# Side-chain swaps in an antibody against a cyclophilin-like protein

Our target was a bacterial cyclophilin-like domain-containing protein: MNKLIITFMICFFSIVSYAKDNQTMTDVQIKLIMNDKIVTATLVDNETTRDFIKLLPLNLTLEDYANTEKISNLPKKLSTKGVPAGYTPSKGDIAYYAPWGNLAIFHKNFSYSRGLVILAKLDSDIELFEVQGSINVKIELIK

We started from this antibody Fv, its heavy (H:) and light (L:) chains each numbered sequentially: VH: QVQLQESGPGLVKPSETLSLTCAVSGHSIESDDVFGWIRQPPGRGLEWIGSIAVDGSTLTNPSLKSRATISVDTSKNQFSLKLNSVTAADTAVYYCARNLEGYEVPEYWGQGTLVTVSS VL: DIQLTQSPSFLSASVGDRVTIICRASQGITHNLAWYQQKPGKAPKLLIYAADELHSGVPSRFSGSGSGTEFTLTISSLQPEDFATYYCQQWNNLHITFGQGTKVEIK

In silico complex, binder last:
């Protein structure tokens, strides 16, 4: 980005104002409380994530699915307005699967999935979600 | 309006496989659709068998997981249930259903088909 | 699995009565509860989802409430067409379970 031209200053004001309004959620974190462990994740700002945080706090029982993820249904459908049709999840992603209305926490990479929307990325401790069996979790917004 | 219709044999012998198909009409199967199978023994309550998303991912009742297979065929606008090694306890009315969008909640139901397991 | 227990299993009521049916879950399910009506020989009909959301086309005399472990279906003024069996359903941990049903009969 080059800052040296007067015409650039006028466009810069417009671009900065627009971008700032779009990125108000970029550093928001959630915590996942599992027994005596607390893990944080960083939200990805999109329409679906904005709906997701309105549900917090949540108590969920996460179940094993496909040996790649932990999943639980959410109590309300989330909006997918303006999000991509799907994506390829990476290890540590927290996502929403629109067809079932479930939360998914990936502890392995998975293939492209239509209907999958990124919500957050685990900041650490992904291996805690690799343990077989149900996990009770409380999810809270970090204020 | 979407319509669902179960089809398959009404009588199945013990130890054999129960096989049902649900035809979807009035609606082409779309990528966001989720379908399910539910059964009800005569005079008794409802038991969920399982659900399938169009991408082929499934959820199955743990008590039936070793015996039940659900599949979807978008080219035929159908989905199906196979239940292996049936006994008299599998005698029930079998319903196919389409879920409410974004919920694991059967919304539209077929009329149901009685399957009797008997010698 | 999450067990759902309905109370009562059977009730007798008159047209115009206020009817209340309770569904209790064996563990917390947040708002992941639906209610169905089933008449003899018919498939279940969805009434309420997400504990309190009225499904399209369902009369406003039906309402749902509750969260966590206890949920209520209310029919504010029972009509002749409301004599049926009612089921609750949960989907909290991906494994759908139903309550045992509540049969509502004419007094």
């Amino acid at each position: 980005m080059n800052k040296l031209i007067i015409t650039f200053m006028i466009c810069f004001f417009s671009i900065v104002s627009y971008a700032k309004d779009n990125q108000t959620m970029t550093d928001v974190q959630i915590k996942l409380i599992m027994n005596d462990k607390i893990v944080t994740a960083t939200l990805v700002d999109n329409e679906t994530t904005r709906d997701f945080i309105k549900l917090l706090p949540l108590n969920l029982t996460l179940e094993d699915y496909a040996n790649t993820e932990k999943i639980s249904n959410l109590p309300k459908k989330l909006s997918t307005k303006g999000v991509p049709a799907g994506y390829t999840p990476s290890k540590g992603d927290i996502a929403y699967y629109a067809p079932w209305g479930n939360l998914a926490i990936f502890h392995k990479n998975f293939s492209y999935s239509r209907g999958l929307v990124i919500l957050a990325k685990l900041d650490s401790d992904i291996e805690l979600f690799e343990v077989q069996g149900s996990i009770n979790v409380k999810i809270e917004l970090i204020k | 309006q979407v319509q669902l219709q179960e089809s398959g044999p009404g009588l199945v012998k013990p130890s054999e496989t129960l096989s049902l198909t649900c035809a979807v009409s009035g609606h082409s199967i779309e990528s966001d659709d989720v379908f399910g199978w539910i059964r009800q023994p005569p005079g008794r309550g409802l038991e969920w068998i399982g659900s399938i998303a169009v991408d082929g991912s499934t959820l199955t009742n743990p008590s039936l997981k070793s015996r039940a297979t659900i599949s979807v065929d978008t080219s035929k606008n159908q989905f199906s249930l196979k239940l292996n090694s049936v006994t008299a306890a599998d005698t029930a009315v079998y319903y196919c259903a389409r879920n409410l969008e974004g919920y694991e909640v059967p919304e539209y139901w077929g009329q149901g088909t009685l399957v009797t397991v008997s010698s | 699995d999450i067990q759902l227990t309905q109370s009562p299993s059977f009730l007798s009521a008159s047209v115009g009565d206020r009817v209340t049916i309770i569904c209790r879950a064996s563990q917390g399910i947040t708002h992941n509860l639906a209610w169905y009506q089933q008449k003899p020989g018919k498939a279940p009909k969805l009434l309420i989802y997400a504990a309190d959301e009225l499904h399209s086309g369902v009369p406003s005399r039906f309402s749902g409430s509750g969260s966590g472990t206890e949920f209520t279906l209310t029919i504010s003024s029972l009509q002749p067409e409301d004599f049926a069996t009612y089921y609750c359903q949960q989907w909290n941990n991906l494994h759908i379970t139903f309550g045992q049903g509540t049969k509502v009969e004419i007094k």

All the structures and binding changes you will meet were computed rather than measured.

## D to P at position H:32, I to V at H:52, A to S at H:53

H:A53 rested against target Y97 and W100 (target residues carry no prefix), H:D32 grazed P99, and H:I52 had no stable contact. Predicted affinity after these swaps turned out far lower. No reliable pose emerged, so contacts could not tell us why.

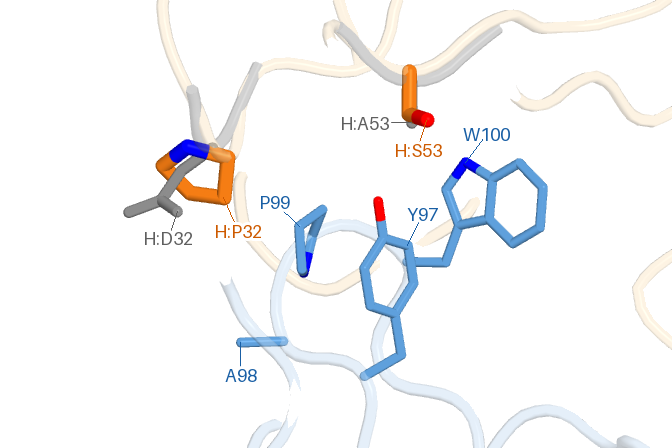
The H:53 and H:32 swaps, overlaid on the earlier pose near Y97, P99 and W100, with old side chains gray, new ones orange and target residues blue. Only one of the repeated predictions is pictured each time, with dashes for its possible hydrogen bonds; the text follows the consensus of the predictions, so the two can differ.

## S to D at position H:31, L to R at H:59, N to R at L:32

Back in the starting design, H:S31 touched R114, H:L59 lay against Y65 and W100, and L:N32 met P75. Note the result: predicted affinity improved, and this became our working design.

H:D31 formed a salt bridge with R114. H:R59 hydrogen-bonded to N73 and N102, while L:R32 covered L74 and P75 and bonded to the backbone of N59 and N73. Charge pairing and arginine's reach plausibly helped, though we could not divide the credit.

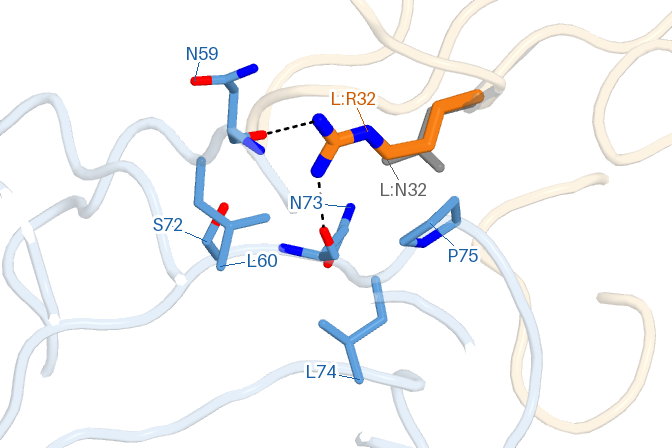
N to R at position L:32, beside N59, N73, L74 and P75.

## D to Q at position H:31, D to I at H:55

Here H:D31 paired with R114, and H:D55 hydrogen-bonded to Y97. This variant was predicted to leave the binder far less able to bind. H:Q31 still hydrogen-bonded to R114, and H:I55 lay against Y97, P99 and R114. Losing the Y97 bond, or stripping both acids from around an arginine, may have been the cost.

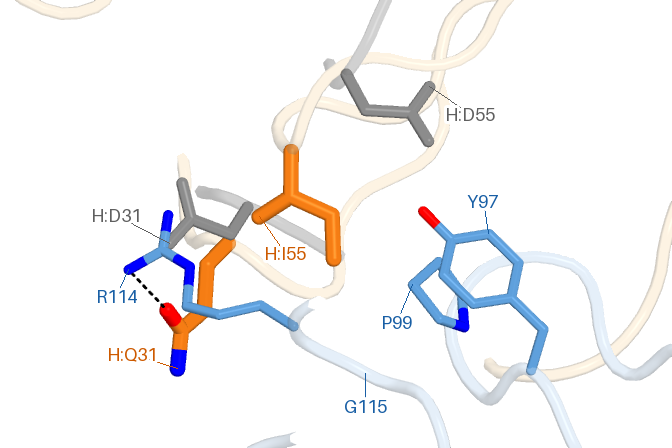
The H:55 and H:31 swaps near Y97, P99 and R114.

## E to D at position H:101, T to L at L:30, N to H at L:92

H:E101 leaned on K77 and paired with its charge; L:T30 skimmed N59 and P75, and L:N92 skimmed S72 and N73. The computed effect on binding, judged against the working design, was a reduction. The shorter H:D101 kept the salt bridge without the packing, and L:R32 lost its hold on N59 and L74, suggesting a looser fit.

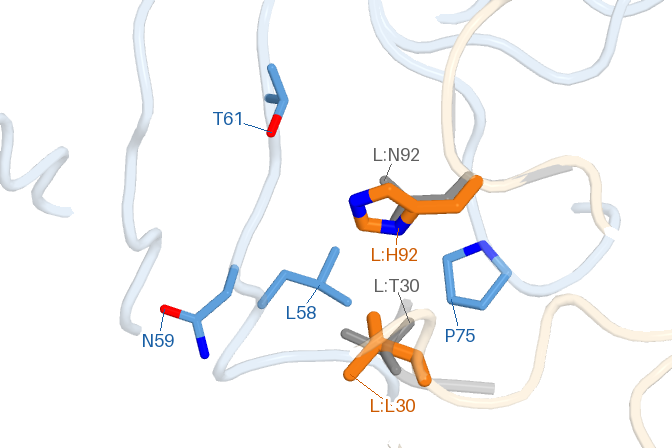
The L:92 and L:30 swaps near N59, T61 and P75.

## N to H at position L:92, N to S at L:93

In the third light-chain loop, L:N92 only brushed the target, while L:N93 made a backbone hydrogen bond to N73. Per the model, this pair probably enhanced recognition, and we carried it forward.

L:H92 now hydrogen-bonded to T61, L:S93 made little contact, and H:T58 regained a backbone bond to Y65. The same histidine had not bonded to T61 in the previous variant, so its neighbors perhaps mattered.

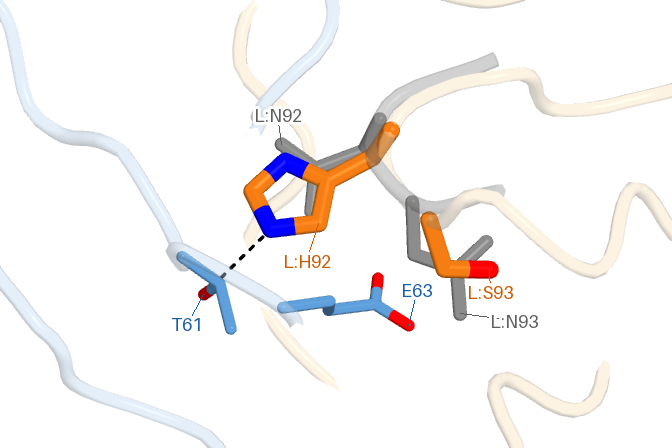
The L:92 and L:93 swaps beside T61 and E63.

## S to Y at positions H:51 and H:57, R to S at L:32

Both serines contacted W100, H:S51 through a hydrogen bond, and L:R32 lay along N73 to P75. Introduced into this binder, the swaps were a large setback for predicted binding.

H:Y51 pressed on W100 without that bond, H:Y57 met Y65, and L:S32 scarcely reached the target. H:E104 also lost its W100 bond. Crowding around the tryptophan and uncovering P75 were both plausible causes.

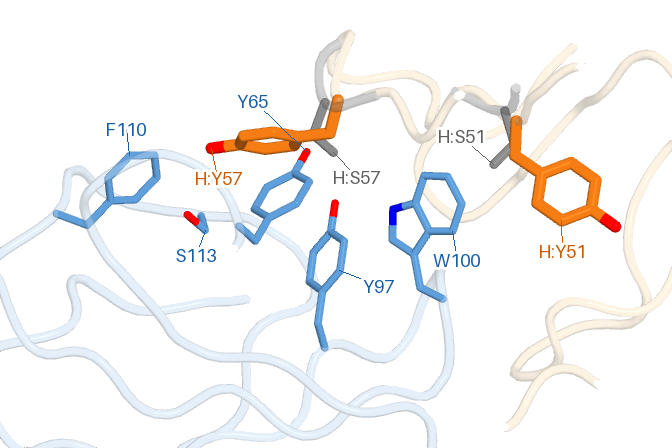
S to Y at positions H:57 and H:51, near Y65, Y97 and W100.

## E to P at position H:101, E to N at H:104

Now to the third heavy-chain loop, where H:E101 paired with K77 and H:E104 both touched and hydrogen-bonded to W100. Modelled affinity turned out far lower. Both replacements made only glancing contact, so releasing K77 and W100 together may have been too much.

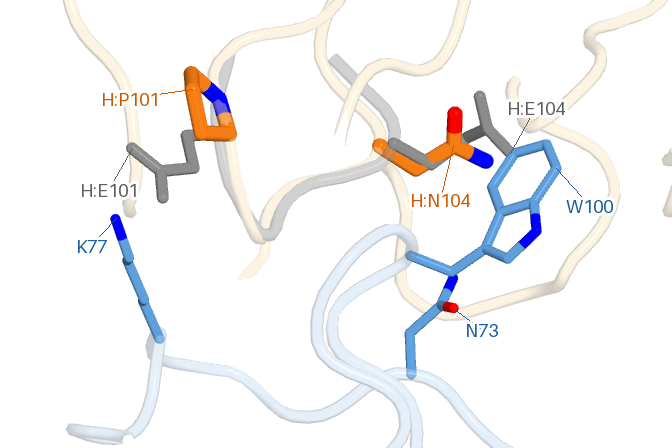
The H:104 and H:101 swaps near N73, K77 and W100.

## R to A at position H:59, G to Q at H:102, R to Q at L:32

Both arginines hydrogen-bonded to N73, and H:G102 brushed K77 and the stretch from A98 to G101. Note the prediction here: greatly weakened affinity. Without a trustworthy pose, we could only suspect lost arginine bonds or too little room for glutamine at H:102.

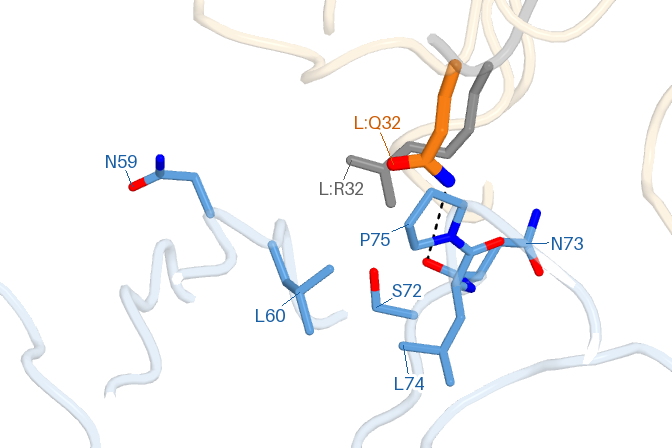
R to Q at position L:32, with N59, N73, L74 and P75.

## D to H at position H:31, A to V at H:53

H:D31 held its salt bridge to R114, and H:A53 sat against Y97 and W100. This variant was expected to leave the binder about as able to bind, so the working design stood.

H:H31 hydrogen-bonded to R114, and H:V53 additionally reached P99. Either the salt bridge was dispensable or the extra packing offset its loss.

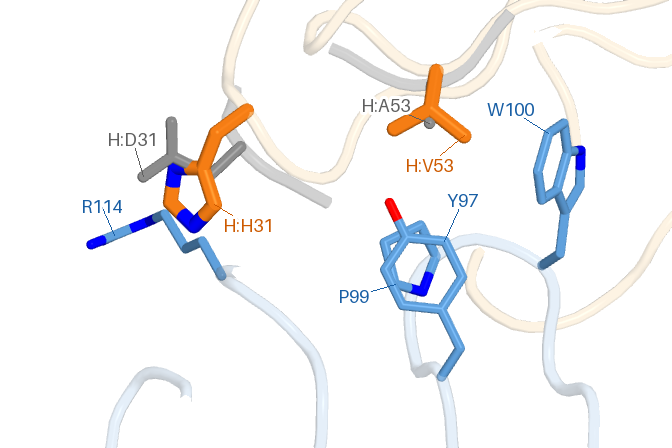
The H:53 and H:31 swaps near Y97, P99, W100 and R114.

## E to P at position H:101, H to I at L:31, R to F at L:32

Recall that H:E101 paired with K77, and L:R32 bonded to target backbone while covering L74 and P75. L:H31 had no consistent partner. The computed effect on binding was an improvement, and we kept all three swaps.

L:I31 settled on P75 and K76, L:F32 spread across N73 to P75, and L:E53 regained a salt bridge with K76. Nonpolar packing around the target's proline probably outweighed the lost polar contacts, including L:H92's bond to T61. H:P101 hardly met K77; its tolerance here cast suspicion on H:N104 in the earlier proline variant.

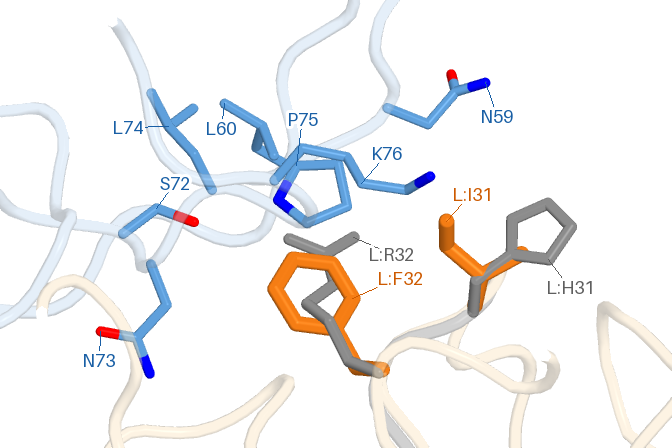
The L:32 and L:31 swaps along N73, L74, P75 and K76.

## S to G at position H:51, Y to R at H:103, L to I at L:94

H:S51 bonded to W100, and H:Y103 lay across K76 and K77, bonding to the latter's backbone. L:L94 touched I71 and E63, with a backbone bond to E63. Per the model, these swaps probably impaired recognition.

H:G51 and H:R103 retained only faint contacts, and L:I94 kept just I71. Arginine seemed a poor match for a lysine patch, though any of these losses could have contributed.

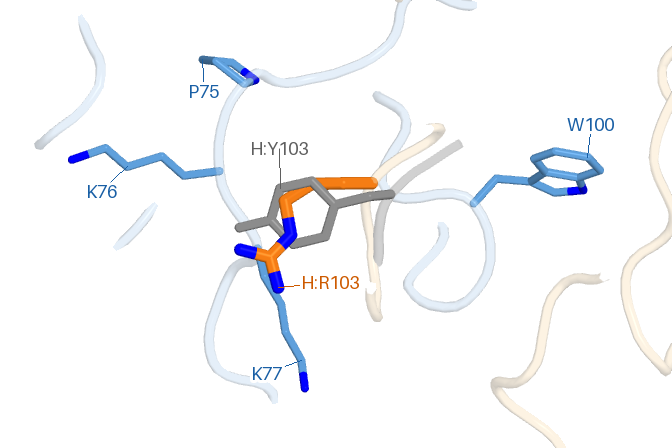
Y to R at position H:103, near P75, K76, K77 and W100.

## D to Y at position H:32, L to K at L:94

H:D32 merely grazed P99, while L:L94 engaged E63 and I71. Introduced together, these swaps were a setback for predicted binding.

Yet H:Y32 covered A98, P99 and G115, and L:K94 kept leucine's contacts and added a bond to D64's backbone. Those gains did not explain the result; H:G102's lost backbone bond to P99 might have.

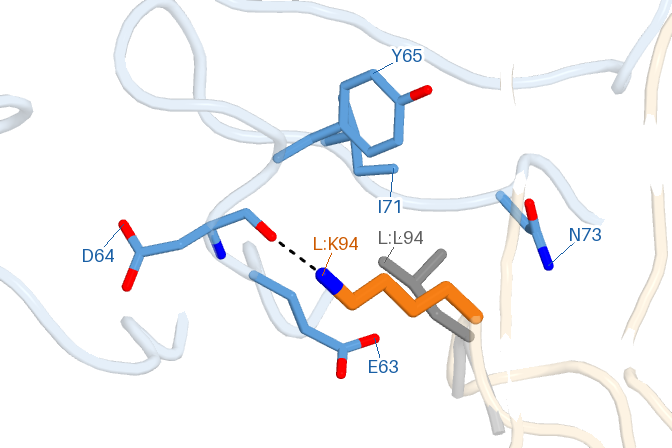
L to K at position L:94, beside E63, D64 and I71.

## I to V at position L:31, F to Y at L:32, E to D at L:53

L:I31 and L:F32 together covered N73 to K76, and L:E53 paired with K76. Predicted affinity turned out essentially unchanged, and the working design stayed. L:Y32 added a bond to N73's backbone and L:D53 kept the salt bridge, perhaps balancing the shorter reach of L:V31.

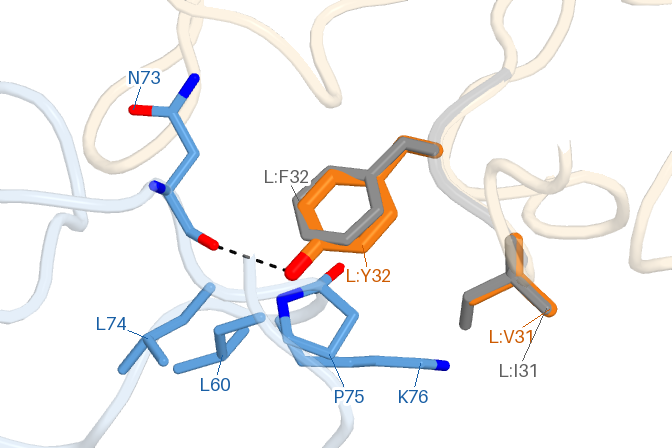
The L:32 and L:31 swaps beside N73, L74, P75 and K76.

## S to A at position H:51, G to P at H:102, I to V at L:31

H:S51 bonded to W100, H:G102 bonded backbone to backbone with P99, and L:I31 touched P75 and K76. Note what followed: predicted affinity fell sharply. No dependable pose remained to inspect, but proline, rigid and lacking a backbone NH, could have disrupted glycine's close approach.

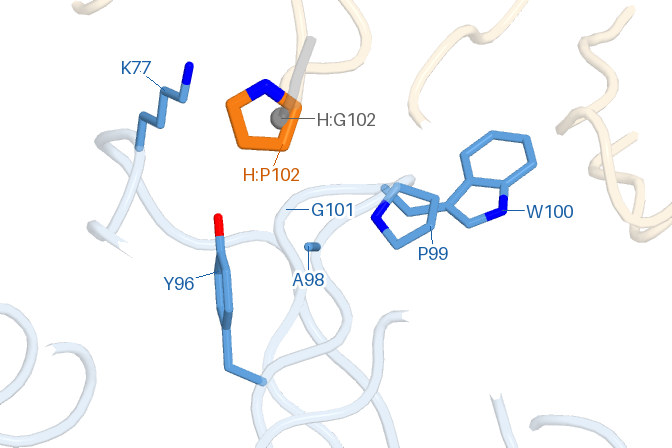
G to P at position H:102, with A98, P99, W100 and G101.

## What the predictions favored

Our best design, predicted to bind far better than the start, carried H:D31, H:R59, H:P101, L:I31, L:F32, L:H92 and L:S93: VH: QVQLQESGPGLVKPSETLSLTCAVSGHSIEDDDVFGWIRQPPGRGLEWIGSIAVDGSTRTNPSLKSRATISVDTSKNQFSLKLNSVTAADTAVYYCARNLPGYEVPEYWGQGTLVTVSS VL: DIQLTQSPSFLSASVGDRVTIICRASQGITIFLAWYQQKPGKAPKLLIYAADELHSGVPSRFSGSGSGTEFTLTISSLQPEDFATYYCQQWHSLHITFGQGTKVEIK

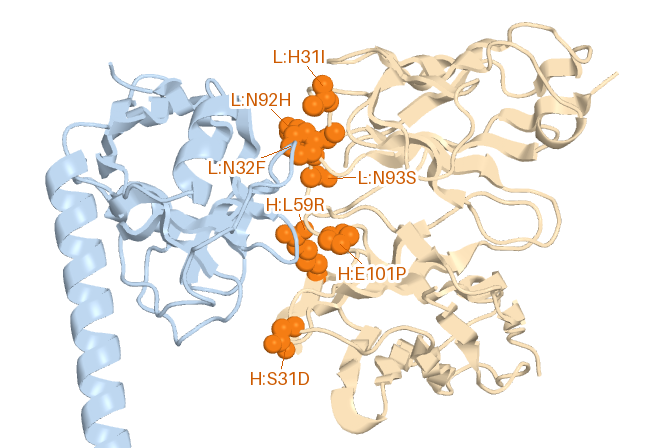
The final complex, with the target pale blue, the binder pale orange and changed side chains as orange spheres.

So what did this target want? Swaps always came in groups, so these lessons remained inferences. Around W100, the predictions favored small residues at H:51 and H:57, alanine or valine at H:53, glycine at H:102, glutamate at H:104, and arginine at H:59 reaching N73 and N102. Around P75, they favored a branched nonpolar residue at L:31 and an aromatic ring at L:32.

K76 and K77 suited H:Y103, with an acid at L:53 facing K76. R114 accepted aspartate or histidine at H:31, Y97 suited H:D55, and E63 and I71 suited L:L94. The predictions argued against crowding W100, replacing H:G102, facing the lysines with arginine, or assuming that more contact meant tighter binding.